User: A histidine sits on a helix of my target, a CMP/dCMP deaminase zinc-binding protein from Haliscomenobacter, at a site otherwise rich in leucines and charged residues. What suits this surface?

The target: MLNSSLHPFFLRCHELAATSAELGNPPVGAVLIRDGLIIAEGLELARSSGDVTRHAEIEAIRAAVHILKTSDLSDCELITTHEPCVMCAYAIRHYRIRRVVYELAVPTVGGVSSKFPVLSDPTFWEARPVPEIHLGF

The starting nanobody: DVQLVESGGGLVQPGGSLRLSCAASESISGIYYMAWYRQGPGEQRELVAVIRSGGSAAFADSVKGRFTISRDNAKNMVYLLMSNLRPEDTAVYYCNRLGYDPWGQGTQVTVSS

In silico complex, binder last:
Amino acid sequence: MLNSSLHPFFLRCHELAATSAELGNPPVGAVLIRDGLIIAEGLELARSSGDVTRHAEIEAIRAAVHILKTSDLSDCELITTHEPCVMCAYAIRHYRIRRVVYELAVPTVGGVSSKFPVLSDPTFWEARPVPEIHLGF
Amino acid sequence: DVQLVESGGGLVQPGGSLRLSCAASESISGIYYMAWYRQGPGEQRELVAVIRSGGSAAFADSVKGRFTISRDNAKNMVYLLMSNLRPEDTAVYYCNRLGYDPWGQGTQVTVSS
Repeated sequence: MLNSSLHPFFLRCHELAATSAELGNPPVGAVLIRDGLIIAEGLELARSSGDVTRHAEIEAIRAAVHILKTSDLSDCELITTHEPCVMCAYAIRHYRIRRVVYELAVPTVGGVSSKFPVLSDPTFWEARPVPEIHLGF
Repeated sequence: DVQLVESGGGLVQPGGSLRLSCAASESISGIYYMAWYRQGPGEQRELVAVIRSGGSAAFADSVKGRFTISRDNAKNMVYLLMSNLRPEDTAVYYCNRLGYDPWGQGTQVTVSS
């Protein structure tokens, strides 16, 4: 069980998810955390944009890279409403994000629970470490 | 804190157009999402549109196809171009960073038949 210190980050993810839904997208939201602070946020924009790469997790990563001017996210944690899919899992591994926490499993295409464990398989990409992975708060 | 000043509102007939402006007191080039919200009489503030730093946008269903949003990072400006206005678009319009304080005073748009 995750401690109560993560609860405000999930509340913000839920607000972002509601914003995504107001824009005609699935209700997914994500934040990136560094040193206990939200440094970047992501809205789910894939459906409304017609661009499959605009998942909330990718948006948060893009925002972090834009704001921090660095591709090194190894001191960051990703908090999201839904299990990152295989596409987002690849990005999470690439950027060396140290920890991922999500509320809802997505067993069809999720990077942990599906047939394609891109997020959790240490043999997939030895140069890119597996993050700490937590389901739920 | 980034101060935000909205302008360009006014009284317009149904079917008309208005262009709203939002002036930021500091650089917005480092702000990934900028948004427009509106609040009608007796209503909660609702999202209208969002624009990413790269210029791509998303819209609430109620305004999709009628409104466009743009940003000019060099001038620290965000714009909302409203066309085919309806009485239901009557509201105070605000620009903001996805709900973070501070909010500006907004600009009133009134669409009267």

Reply: Every structure and binding effect here is predicted, not measured. Numbering runs sequentially along each chain, without an antibody scheme.

That histidine, target H66, meets binder S29 and Y32 in CDR1 and S53 in CDR2. Binder Y33, V50 and L98 gather around target L43, while the binder's framework L47 rests against target E22 and L23. Each round mutates the parent, meaning the best design so far.

User: Briefly: A58L and binding?

Reply: It is predicted to impair it greatly. This CDR2 alanine contacts target L23; leucine also reaches L45, S48 and S49, but binder V50 loses target L43. A bulky, oily group may fit poorly beside those serines.

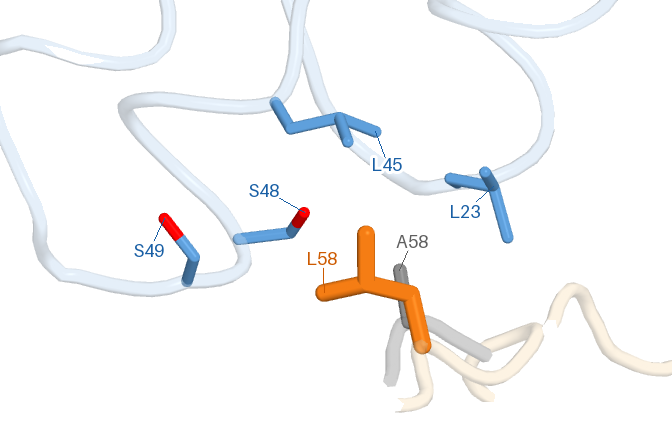
A58L beside target L23, L45, S48 and S49, with the old side chain gray, the new one orange and target residues blue. The close-ups each come from a single predicted structure, whose polar contacts are dashed; the text follows the consensus of the predictions, so the two can differ.

User: Does the variant with R52K, S56D, A58L and Y100G retain less affinity than the parent?

Reply: Yes, far less, by prediction. In the parent, binder R52 forms a salt bridge with target E59, S56 hydrogen-bonds to target R54, and Y100 in CDR3 bonds to target E41. The variant cannot be placed reliably, so its contacts are unknown, though A58L already hurts alone.

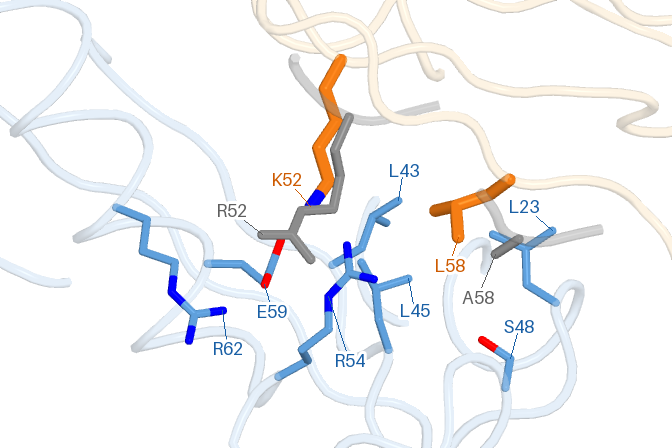
R52K and A58L with target L23, L45, R54 and E59.

User: Is the version with V50A, R52Y, L98I and Y100W a better binder?

Reply: No, it is predicted to be much poorer. The mutations alter two binder side chains touching target L43 and put larger rings where the parent meets target E59 and E41. With no dependable bound structure, none can be singled out.

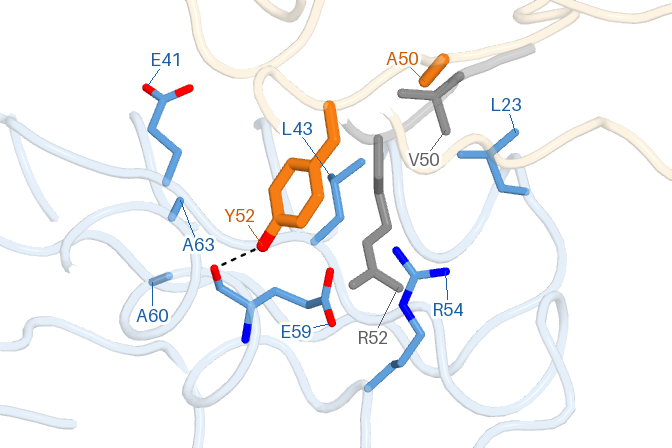
R52Y and V50A with target L23, L43, R54 and E59.

User: What does S53P do to binding?

Reply: It sharply impairs predicted binding. The serine lies against target H66, and the variant's placement is uncertain. Proline restricts the backbone and may distort CDR2.

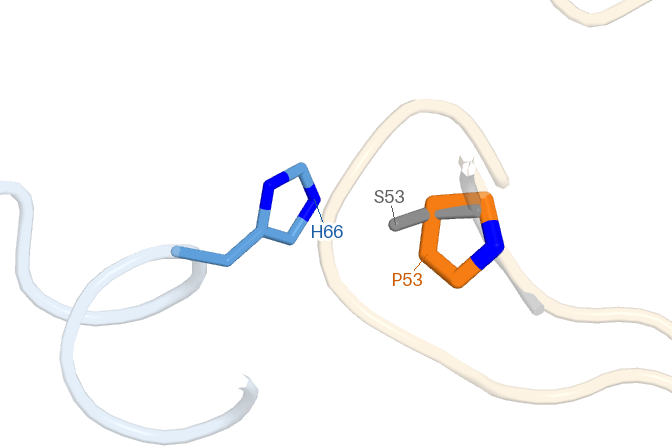
S53P near target H66, with the variant laid onto the parent's pose.

User: Does R52T retain less affinity than the parent?

Reply: No, it is predicted to hold more, and becomes the parent. The arginine pairs with target E59 but also sits near the positive target residues R54 and R62. Threonine only grazes R54 and E59, and binder L47 gains a backbone hydrogen bond to target E22. Relief from charge repulsion plausibly outweighs the lost salt bridge.

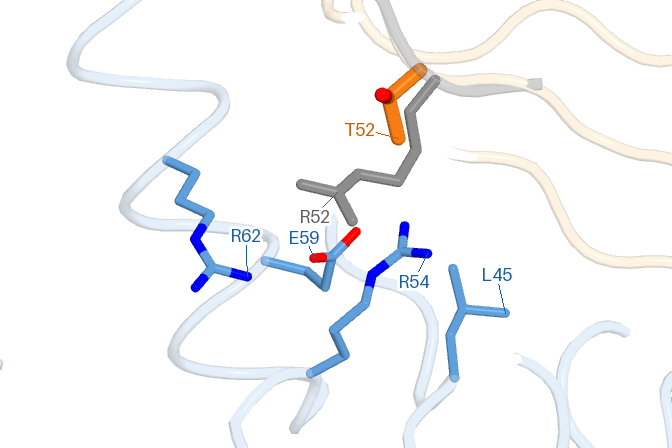
R52T with target L45, R54, E59 and R62.

User: Is G30E a better binder than this parent?

Reply: No, they are predicted to be on par, so the parent stays. The CDR1 glycine skims target I67; glutamate brushes H66, I67 and K69 without forming a salt bridge.

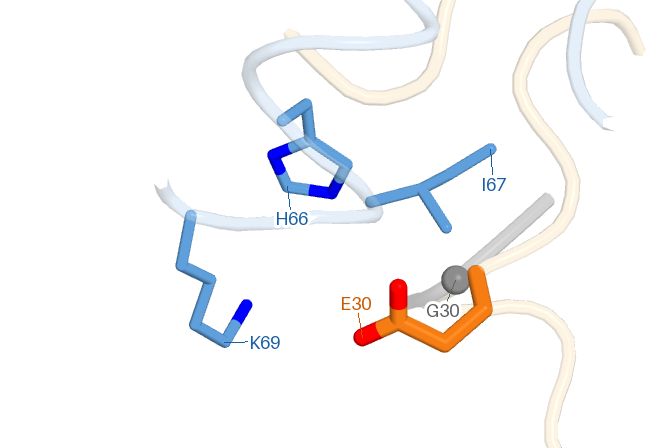
G30E with target H66, I67 and K69.

User: Briefly: G30P, Y33K, S53G and Y100F together?

Reply: They severely impair predicted binding. Binder Y33 normally lies against target G42 and L43, hydrogen-bonding to E59 and the L43 backbone, while binder Y100 bonds to target R12 and E41. Losing both tyrosines could matter, but the variant's position is too uncertain to assign a cause.

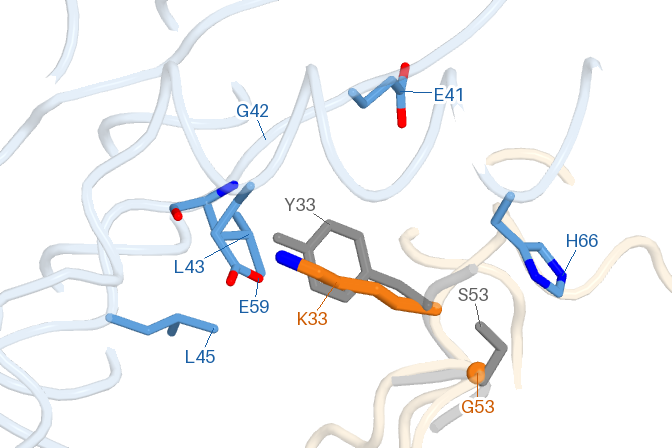
Y33K and S53G, laid onto the parent's pose, with target G42, L43, E59 and H66.

User: Does the variant with G30D, Y33W, A58E and Y100L retain less affinity?

Reply: No, its computed affinity is higher, and all four mutations carry forward. Binder D30 gains a salt bridge to target K69. Binder W33 trades the tyrosine's hydrogen bonds for one to the target E41 backbone and spreads across E41, L43, L45 and E59.

Where binder A58 has only glancing contacts, E58 lies against target L45, hydrogen-bonds to S48 and the S49 backbone, and forms a salt bridge with R54. That polar patch may explain why glutamate is accepted where leucine fares badly. Binder L100 gives up the tyrosine's hydrogen bonds but still touches target R12. The gain belongs to the group, since no mutation is isolated.

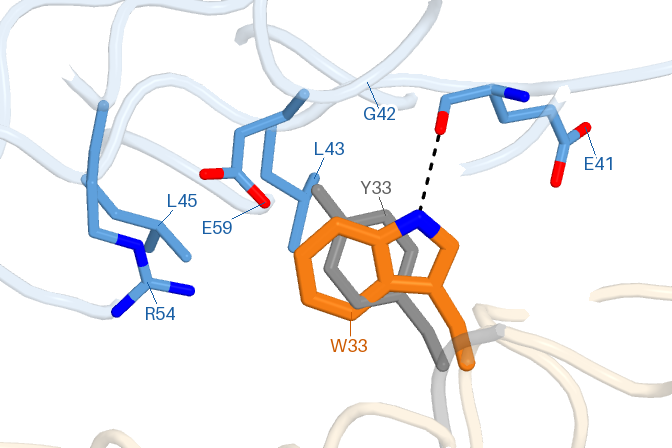
Y33W with target E41, L43, L45 and E59.

User: Is the W33V version a better binder than that?

Reply: No, it is modelled as far poorer. Valine makes no lasting contact where tryptophan spans target E41, L43, L45 and E59. Binder Y32 also loses target H66, and binder L47 loses target E22, suggesting that a large ring helps seat the wider interface.

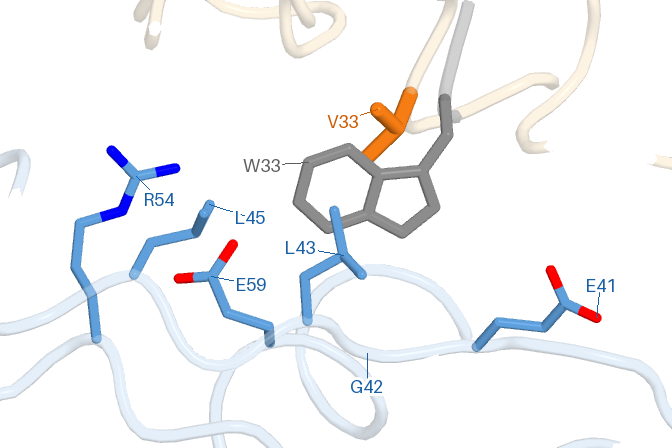
W33V with target E41, L43, L45 and E59.

User: How do D30Y, W33F, T52S and R97M affect binding?

Reply: They are predicted to impair it heavily. They remove the charge that pairs with target K69 and the indole that bonds to target E41; binder T52 and R97 have only faint contacts to lose. No trustworthy placement emerges, leaving the cause unresolved.

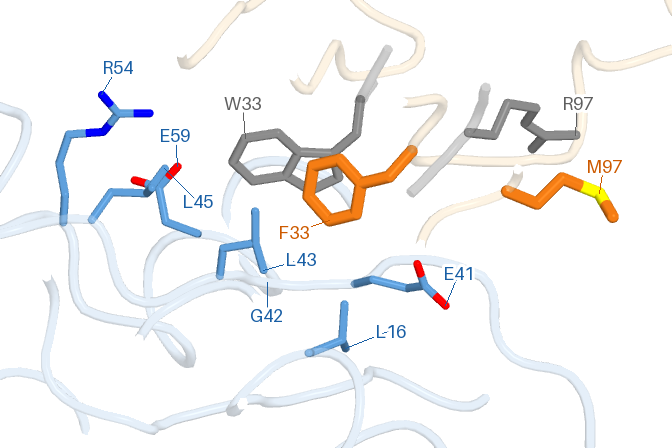
W33F and R97M with target L16, E41, L43 and E59.

User: Does S53T retain less affinity than the parent?

Reply: No, about the same is predicted, and serine stays. Threonine keeps the contact with target H66 but drops the hydrogen bond, which therefore seems dispensable.

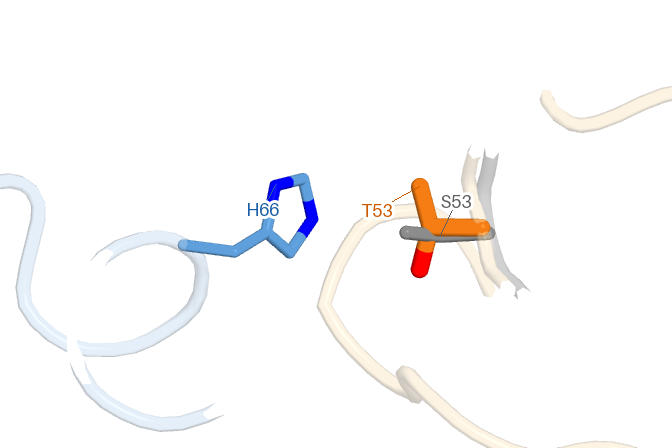
S53T beside target H66.

User: Is the S29K version a better binder?

Reply: No, the prediction puts them level, so it is not kept. Both residues hydrogen-bond to target H66 through their backbone, probably leaving the side chain little role.

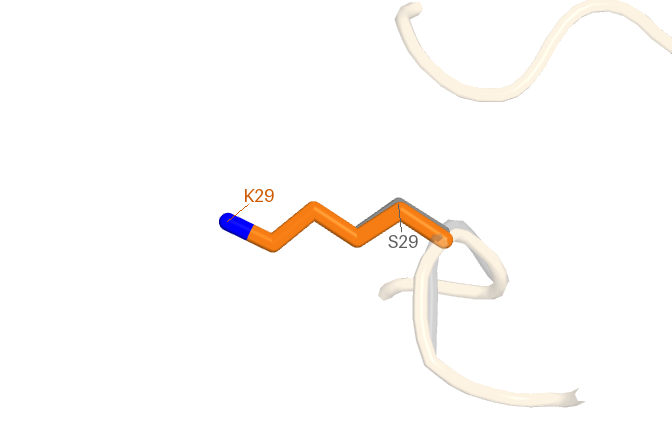
S29K, with no target residue close enough to be drawn.

User: Briefly: Y32E and binding?

Reply: It is expected to impair it. The tyrosine rests across target R62, A63 and H66, whereas glutamate keeps only A63 and gains no salt bridge with R62. Binder S29 and S53 lose their hydrogen bonds to target H66, and binder D30 loses its pairing with target K69. The ring may steady this whole region.

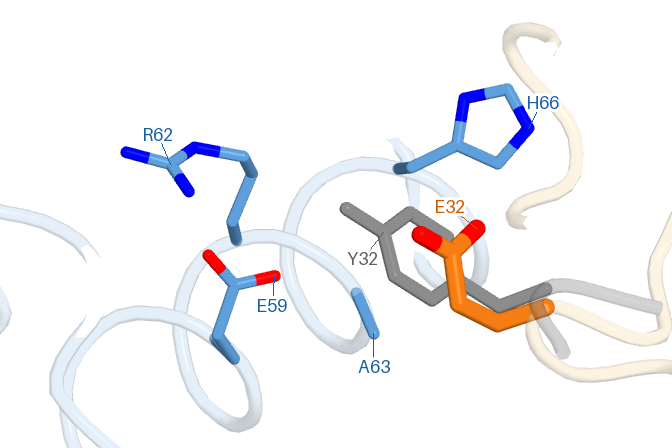
Y32E with target E59, R62, A63 and H66.

User: Does L98G retain less affinity than the parent?

Reply: Yes, much less in the prediction. This CDR3 position keeps its backbone hydrogen bond to target R12 but loses contact with target L43. Binder Y32 shifts from target R62 and H66 toward E41, G42 and L43, and the salt bridge to target K69 disappears. Removing the leucine may leave a gap that draws CDR1 out of place.

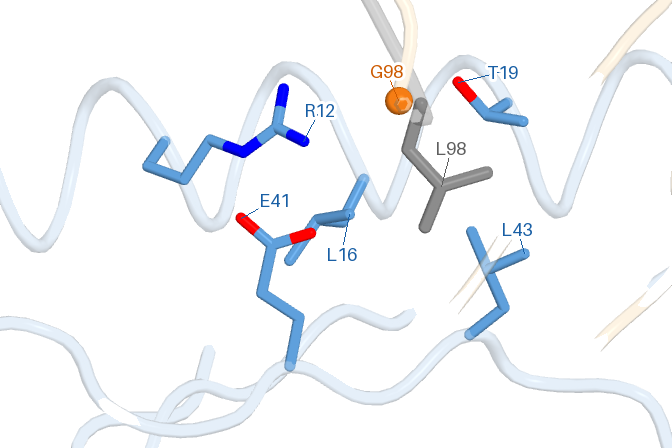
L98G with target R12, L16, T19, E41 and L43.

User: Is the L100N version a better binder?

Reply: No, they are computed to be on par, and the parent stands. Asparagine exchanges contact with target R12 for a hydrogen bond to target E41, while binder S56 loses its bond to target R54. The changes may offset one another.

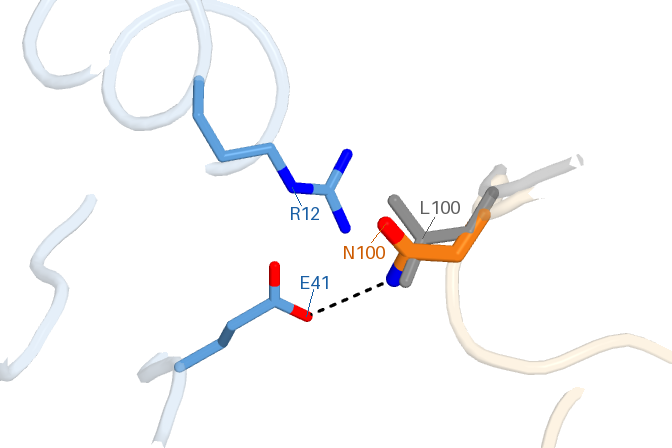
L100N with target R12 and E41.

User: And the effect of L100V on binding?

Reply: Essentially none is predicted, so leucine stays. Valine scarcely reaches target R12, suggesting that leucine's contact there contributes little.

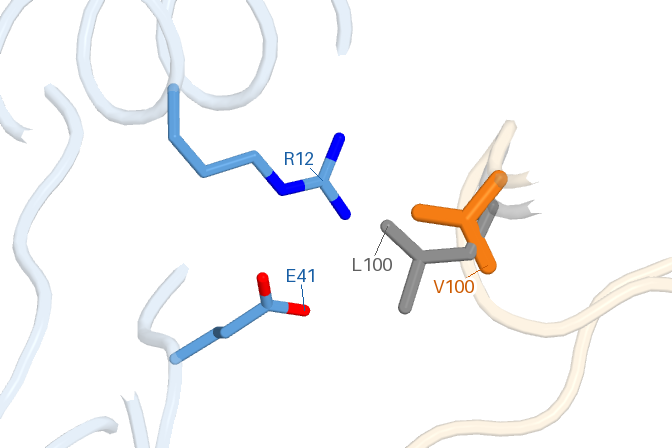
L100V with target R12 and E41.

User: Which design comes out best overall?

Reply: The one from round eight, carrying G30D, Y33W, R52T, A58E and Y100L. It is predicted to bind far better than the start, with a confidently modelled interface.

Its sequence: DVQLVESGGGLVQPGGSLRLSCAASESISDIYWMAWYRQGPGEQRELVAVITSGGSAEFADSVKGRFTISRDNAKNMVYLLMSNLRPEDTAVYYCNRLGLDPWGQGTQVTVSS

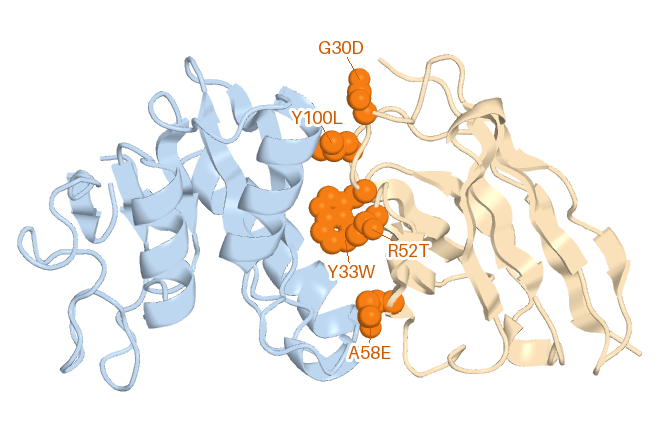
The whole final complex, with the target pale blue, the binder pale orange and side chains that differ from the start as orange spheres.

User: What does this target want from a binder?

Reply: The predictions favor three anchors on the binder: tyrosine at 32 against target R62, A63 and H66; a large, hydrogen-bonding aromatic at 33 over the target's E41 to L43 strand; and leucine at 98 against target L43.

Around these, they favor a small neutral residue such as threonine at binder 52. Acidic residues at binder 30 and 58, facing target K69 and R54, also appear suitable, though their support comes from a combined change and G30E alone gives no gain. Binder 29 and 100 tolerate the single substitutions tried, and 53 accepts threonine.

They disfavor stripping the anchors, proline at binder 53, leucine at binder 58, and arginine at binder 52 beside the target's own arginines.